The target, a bacterial protein with a cold-shock domain (CSD), offers a site where aromatic side chains lie exposed on β-strands, bordered by mostly basic residues. A binder has to cover greasy rings while accommodating the charges beside them.

Target sequence: MSDVKIDGTVKWFNPRKGYGFIATPDGRDIFVHYSSISGDGYKTLAEGDSVIFDIVEGDKGLRAENVIPKSASTTEEPVTEEQATEEVES

Starting nanobody: EVQLVESGGGLVQAGGSLRLSCAASGSISIIVEWGWYRQAPGKQRVVVASIDYGDGTEYSNSVKGRFTISRDNAKNTVYLQMNSLKPEDTAVYYCWLKDPNRNEYWGQGTQVTVSS

Computed backbone of the complex, before any changes:
């Protein structure tokens, strides 16, 4: 199964052109298009951002999908529930 | 190493057409931007046309509507179709590309001469 997210660092991203490249720890350069950036209204990346993403094969080689900036992981989670109390007390 | 080989230049009458080709070979798997620059005698090299990884194209104002850039990824080749050529298009035309590390590679240039 290869649906494990990949960690990476944004090498550069050109918001005017809508694409850039993410460096992986193993030294690959992975293409990212703005449409593959997850999230509401945050469709750009900054050089040096830490991200997680899926790698898929495209016509031009590997590309990133479902790119999530790690710094964007905090706000407005509706965390109204804790551990389920109906679990058998363990 | 990356090598760029241009072809298609030459002498042509004003109003005529030429198609330039540039084949990239060597150790390159990702081409972020391909393009053509030209340099007339005594002038700086200037961009003529470029195509990026996202298939966005840009043209200088002096060639818009007359020149068309295209690429064939299977052949690692970029083309410049030059129509309605004018004497002011006379220059050495250089193929150029950029990789993901911002390294730039240049061809040796091909002469285009447009006579009136």
């Amino acid at each position: 199964m290869s649906d494990v997210k990949i960690d990476g660092t944004v090498k550069w991203f050109n918001p005017r052109k809508g694409y850039g490249f993410i460096a992986t720890p193993d030294g690959r350069d992975i293409f990212v298009h703005y449409s593959s950036i997850s999230g509401d209204g945050y469709k750009t990346l900054a050089e040096g951002d830490s991200v997680i993403f899926d790698i898929v094969e495209g016509d031009k080689g590997l590309r990133a999908e479902n790119v999530i900036p790690k710094s964007a992981s905090t706000t407005e989670e509706p965390v109204t529930e804790e551990q389920a109390t109906e679990e058998v007390e363990s | 190493e990356v090598q760029l080989v241009e072809s298609g230049g030459g002498l042509v009458q004003a109003g005529g057409s030429l198609r330039l080709s540039c084949a990239a070979s060597g150790s390159i798997s990702i081409i972020v931007e391909w393009g053509w620059y030209r340099q007339a005698p005594g002038k700086q090299r200037v961009v003529v046309a470029s195509i990026d990884y996202g298939d966005g194209t840009e043209y200088s104002n002096s060639v818009k509507g007359r020149f068309t850039i295209s690429r064939d990824n299977a052949k690692n080749t970029v083309y410049l179709q030059m129509n309605s050529l004018k004497p002011e298009d006379t220059a050495v035309y250089y193929c150029w590309l950029k990789d993901p590390n911002r390294n730039e590679y240049w061809g040796q240039g091909t002469q285009v001469t447009v006579s009136s």

The site comprises target K11, W12, Y19, F21, D29 and F31 on strands, and R16, K17 and K60 in loops. All structures and outcomes here are computed, each effect coming from a comparison of modelled interfaces rather than from measurement. Mutations are always in the nanobody, numbered sequentially along its chain. The parent sequence is the best design so far, initially the starting nanobody, which has no reliable modelled pose.

## Step 1: D52E, Y53K, G54K, R102K

Three mutations fall in CDR2 and one in CDR3, at residues with no assignable contacts. Predicted binding is weaker. The variant also lacks a reliable pose, so no structural reason can be given.

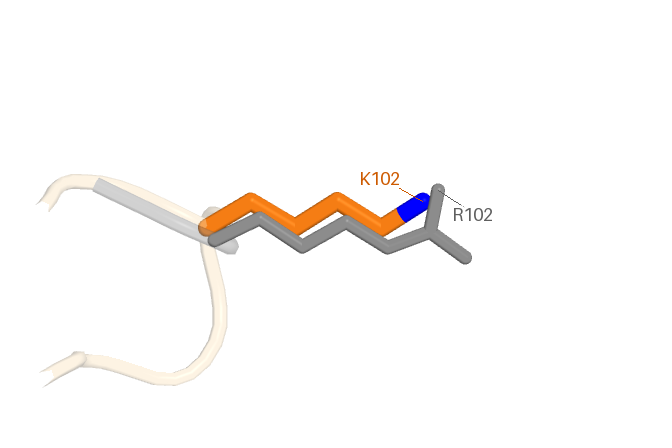
R102K, with the old binder laid onto the new pose and no target residue close enough to draw; close-ups show old side chains in gray, new ones in orange and target residues in blue. The close-ups each come from a single predicted structure, whose polar contacts are dashed; the text goes by what most predictions agree on, which may be fewer bonds.

## Step 2: V32I, R102D

V32I enlarges a CDR1 side chain and R102D reverses a CDR3 charge; neither original residue has known partners. The pair is expected to hurt, and the binder's placement stays uncertain.

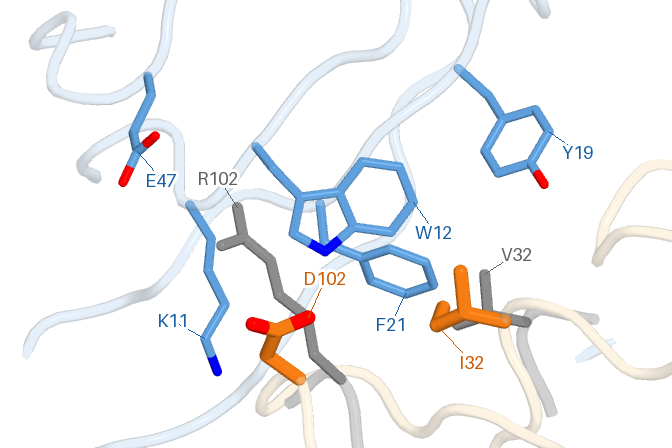
V32I and R102D with target K11, W12, Y19, F21 and E47.

## Step 3: I30V, D52Y, E58Q, P100R

These mutations span all three CDRs, again without defined contacts, and make the binder more positive. The variant is inferior by the score, with no trustworthy pose to explain why.

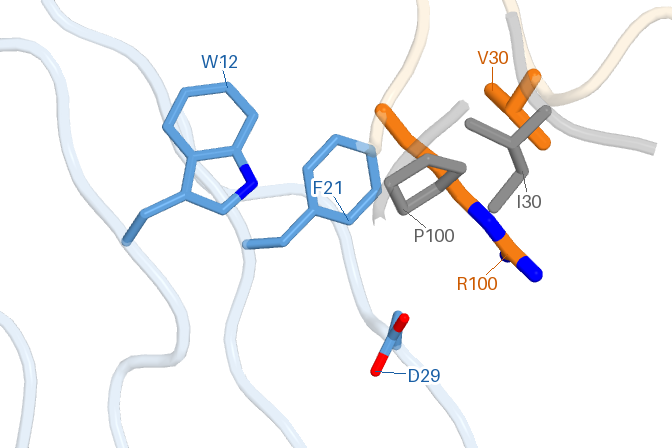
P100R and I30V with target W12, F21 and D29.

## Step 4: Y53S

Y53S removes a CDR2 ring whose partners are undefined. Predicted affinity is lower. An aromatic residue may be useful here, but the complex is too uncertain to confirm it.

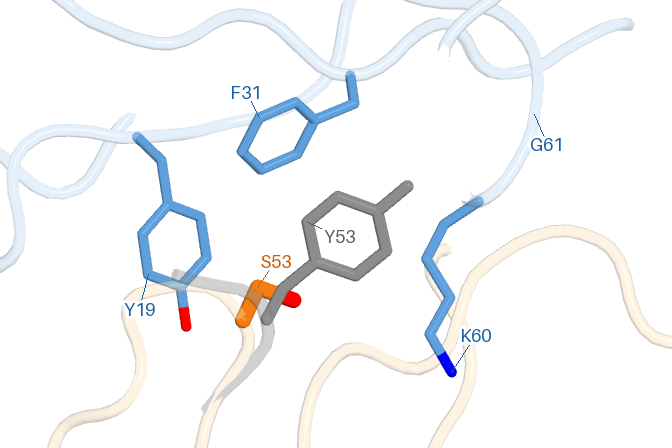
Y53S with target Y19, F31, K60 and G61.

## Step 5: I30V, V32L, D52E, G54K

Two aliphatic swaps in CDR1 accompany a longer acid and a new lysine in CDR2, all at positions without established contacts. The variant is predicted to bind worse and remains without a settled pose.

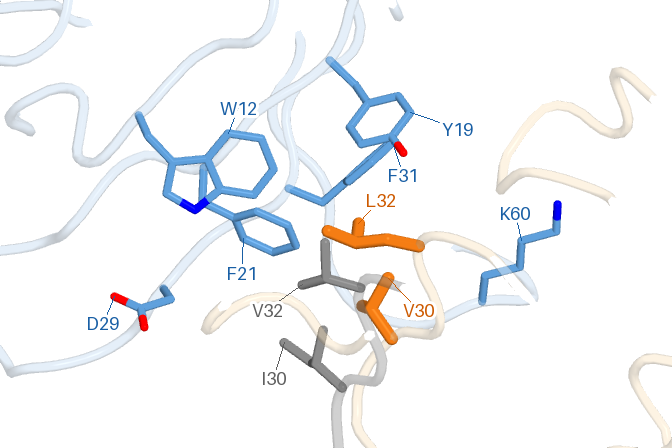
V32L and I30V with target W12, Y19, F21, D29, F31 and K60.

## Step 6: N101F

A phenylalanine replaces a polar CDR3 residue with no known partner. Predicted binding is weaker, and no dependable interface emerges. The parent sequence is still the starting nanobody.

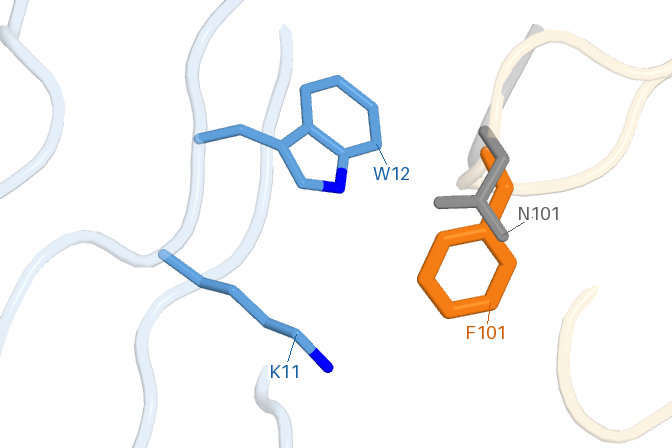
N101F with target K11 and W12, the old binder laid onto the new pose.

## Step 7: P100V

P100V replaces a CDR3 proline that has no assignable contacts. Predicted affinity is higher, and the mutation is carried forward. A defined pose appears, in which V100 rests against target W12, F21 and D29 and hydrogen-bonds to W12 through its backbone. Valine has the backbone NH that proline lacks, which, together with its compact hydrophobic shape, probably anchors the loop.

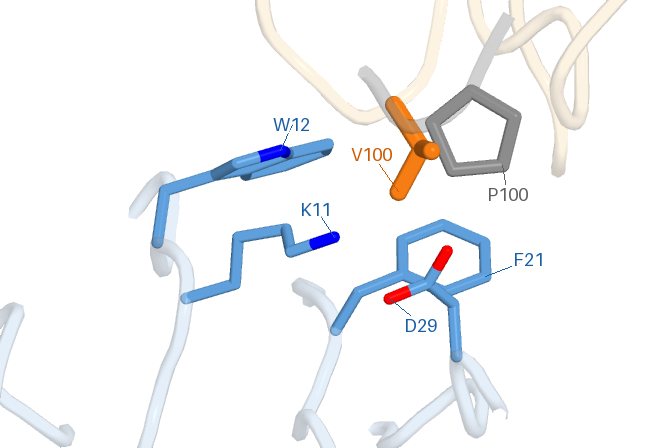
P100V with target K11, W12, F21 and D29.

## Step 8: G54S, R102L

G54 in CDR2 only grazes target Y19 and K60, while R102 in CDR3 lies against W12 and forms a salt bridge with target E47. The pair is expected to help, and both mutations enter the parent sequence. S54 now meets Y19, and L102 keeps the W12 contact without the salt bridge. Better coverage of the rings may outweigh the lost ion pair, though neither mutation can be credited alone.

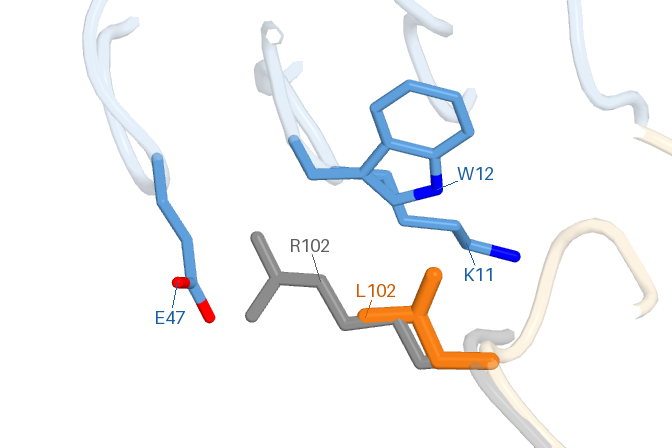
R102L with target K11, W12 and E47.

## Step 9: I30P, S54T, D55Y, L102F

In the parent sequence, I30 touches target F21, S54 touches Y19, L102 touches W12, and D55 pairs with K60. Predicted affinity is essentially unchanged, so the parent sequence stays. P30 adds contact with D29, T54 with F31 and V100 with W12, while F102 stays on W12 and Y55 lies against K60 without a salt bridge. The binder also loses its D52 contact and Y53 backbone hydrogen bond with target Y19, and its E58 bridge to K17. Gains and losses plausibly cancel.

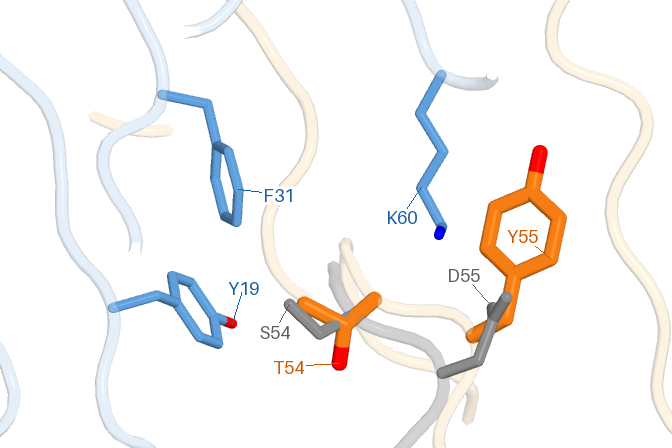
S54T and D55Y with target Y19, F31 and K60.

## Step 10: V100F

V100 contacts target F21 and D29 and holds the backbone hydrogen bond to W12. With phenylalanine, predicted binding is far weaker. The defined pose disappears, suggesting that the ring is too bulky for this spot.

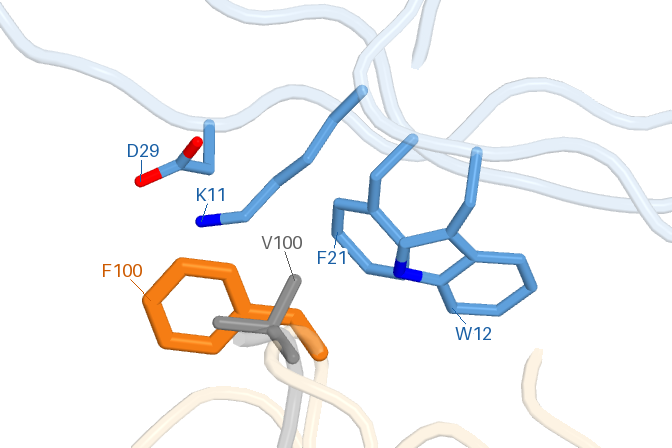
V100F with target K11, W12, F21 and D29.

## Step 11: D52Y, S54T, V100N, L102H

D52 pairs with target K17 and, like S54, touches Y19; V100 and L102 engage the patch around W12 and F21. The variant is predicted to bind much worse. Y52 touches K17 without a salt bridge, and Y53 loses its backbone hydrogen bond to Y19. T54 reaches F31, H102 stays on W12, and N100 keeps valine's contacts while adding a hydrogen bond to D29. The lost ion pair and more polar groups against the rings are possible causes that cannot be separated.

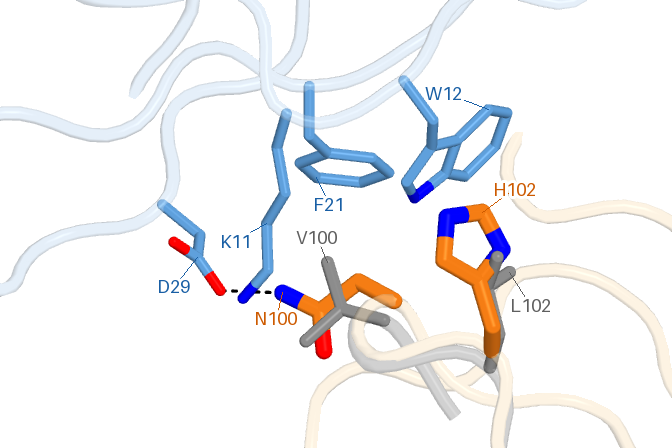
V100N and L102H with target K11, W12, F21 and D29.

## Step 12: V100E

V100E introduces an acid where valine touches target F21 and D29 and bonds to W12. Predicted affinity is lower. Those contacts persist, but the new carboxylate sits close to D29, and repulsion is the likely cost.

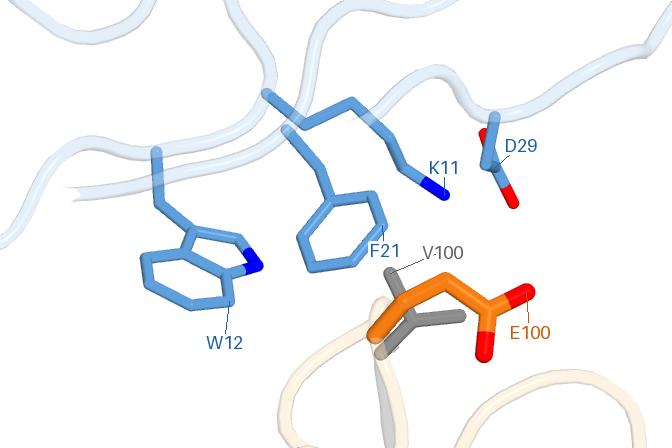
V100E with target K11, W12, F21 and D29.

## Step 13: V100L

V100L lengthens the hydrophobic side chain beside target W12, F21 and D29. The result is inferior by the score. L100 keeps the same partners, and the binder even gains an E33 salt bridge to K17 and a Y53 backbone hydrogen bond to K60. The contacts do not explain the decline; valine's shorter, β-branched shape may simply fit better.

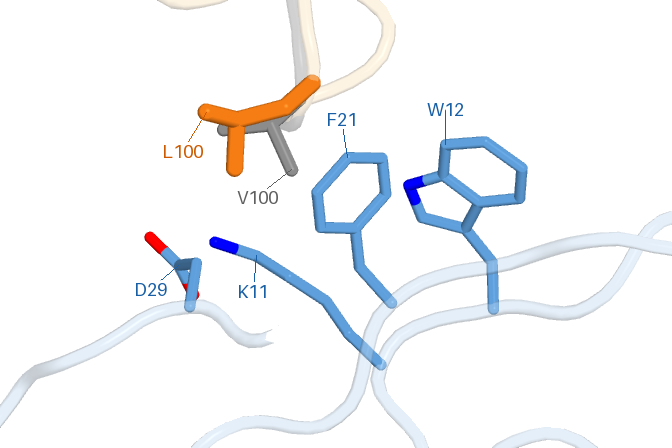
V100L with target K11, W12, F21 and D29.

## Step 14: S54I

S54 in CDR2 touches only target Y19. Isoleucine here makes predicted binding stronger and is retained. I54 spans Y19 and F31. Threonine also reaches both in steps 9 and 11, amid other mutations, but isoleucine probably buries the rings under more nonpolar surface.

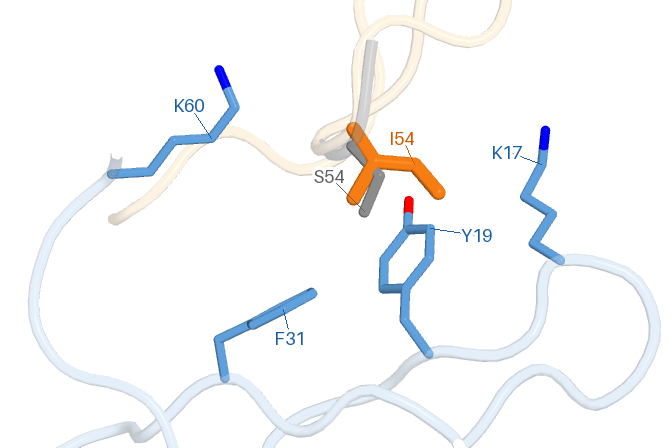
S54I with target K17, Y19, F31 and K60.

## Step 15: I54V, V100P, N101I, L102E

I54 covers target Y19 and F31, V100 engages W12, F21 and D29, N101 hydrogen-bonds to K11, and L102 lies on W12. Predicted affinity is far lower, and the binder can no longer be placed reliably. The return of proline at 100 is a likely contributor given step 7, although the other mutations may share the blame.

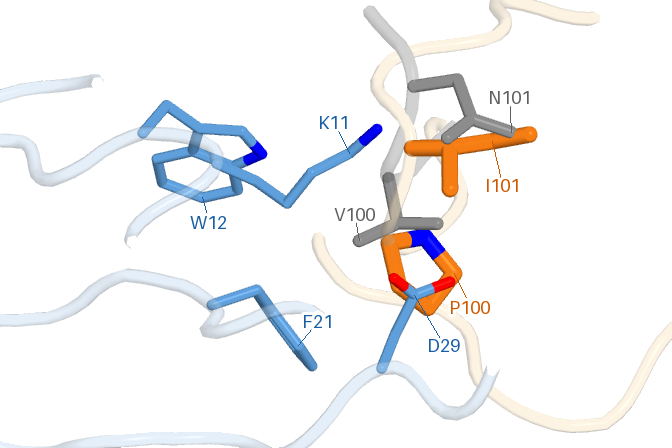
V100P and N101I with target K11, W12, F21 and D29.

## Step 16: Y53K, L102Y

Y53 contacts target Y19, F21, F31 and K60, with hydrogen bonds from its own backbone to Y19 and to the backbone of K60. L102 touches W12. The pair is expected to hurt. Y102 stays on W12, but K53 retains only contact with Y19 and F31, and the E58 bridge to K17 goes. New contacts of I30 with D29 and V100 with W12 apparently fail to compensate. Loss of the Y53 ring is the likelier cause, though it is not isolated.

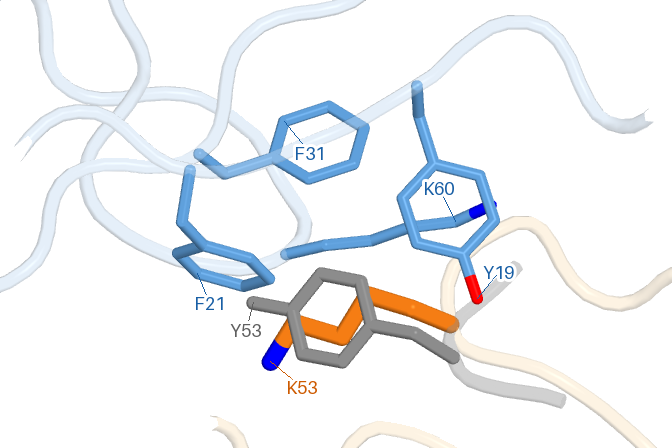
Y53K with target Y19, F21, F31 and K60.

## Step 17: S29G, G56D

Neither S29 in CDR1 nor G56 in CDR2 touches the target consistently. Predicted binding is about the same, and the parent sequence stands. G29 remains free, D56 pairs with target K17, and D52 gains a hydrogen bond to Y19 as V32 loses its backbone bond to that residue. Another acid may add little where K17 already has acidic partners.

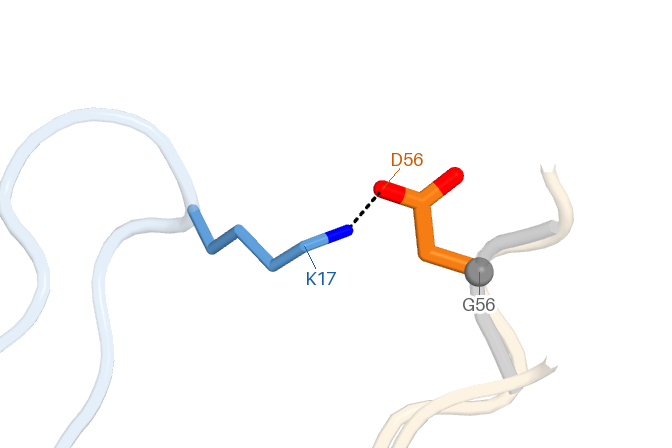
G56D with target K17.

## Step 18: W34M, T57I, K98L, D99N

These mutations span the three CDRs, at residues without persistent target contacts. The variant is predicted to bind better and becomes the parent sequence. The new residues make no lasting contact either. Elsewhere, E33 gains a salt bridge to target K17, V32 trades contact with F21 for Y19, and both V32 and Y53 lose backbone hydrogen bonds to Y19. The benefit is presumably indirect, perhaps through loop shape, and cannot be assigned to one mutation.

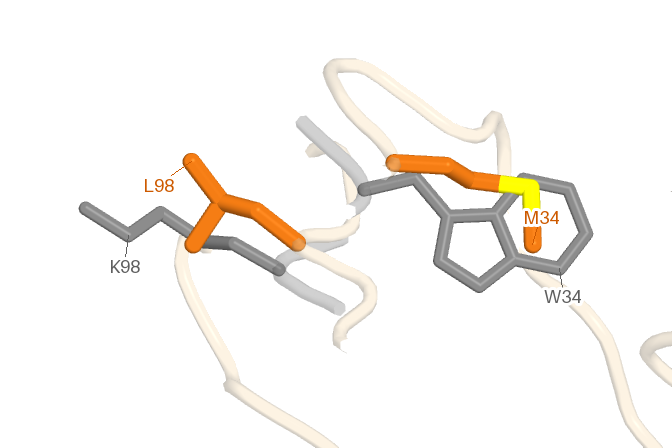
W34M and K98L, with no target residue close enough to draw.

## Final design

The best design is that of step 18, carrying W34M, S54I, T57I, K98L, D99N, P100V and R102L. Its predicted binding is far stronger than that of the starting nanobody, and its interface is modelled with confidence.

Final sequence: EVQLVESGGGLVQAGGSLRLSCAASGSISIIVEMGWYRQAPGKQRVVVASIDYIDGIEYSNSVKGRFTISRDNAKNTVYLQMNSLKPEDTAVYYCWLLNVNLNEYWGQGTQVTVSS

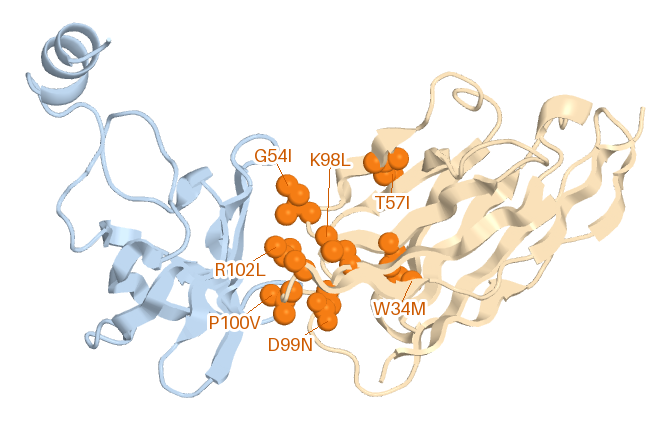
The whole final complex, with the target in pale blue, the binder in pale orange and side chains that differ from the start as orange spheres.

## What the target wants

The predictions favor hydrophobic cover for the target's aromatic patch. Binder position 100 does best with valine, which sits against F21 and D29 and hydrogen-bonds to W12 through its backbone. In CDR2, the Y53 ring contacts Y19, F21, F31 and K60, and position 54 prefers isoleucine to serine over Y19 and F31. Aliphatic I30, V32 and L102 complete the cover across F21, Y19 and W12.

Around the rim, the modelled interface uses acids against the target's basic loops: binder E33 and D52 pair with K17, D55 with K60, and E58 with R16. Binder N101 hydrogen-bonds to K11. Framework R71 remains near the like-charged K60, an untested possible liability.

The predictions argue against proline, phenylalanine, leucine or glutamate at position 100 and, less directly, against removing the ring at 53. Extra salt bridges or hydrogen bonds do not by themselves ensure higher predicted affinity.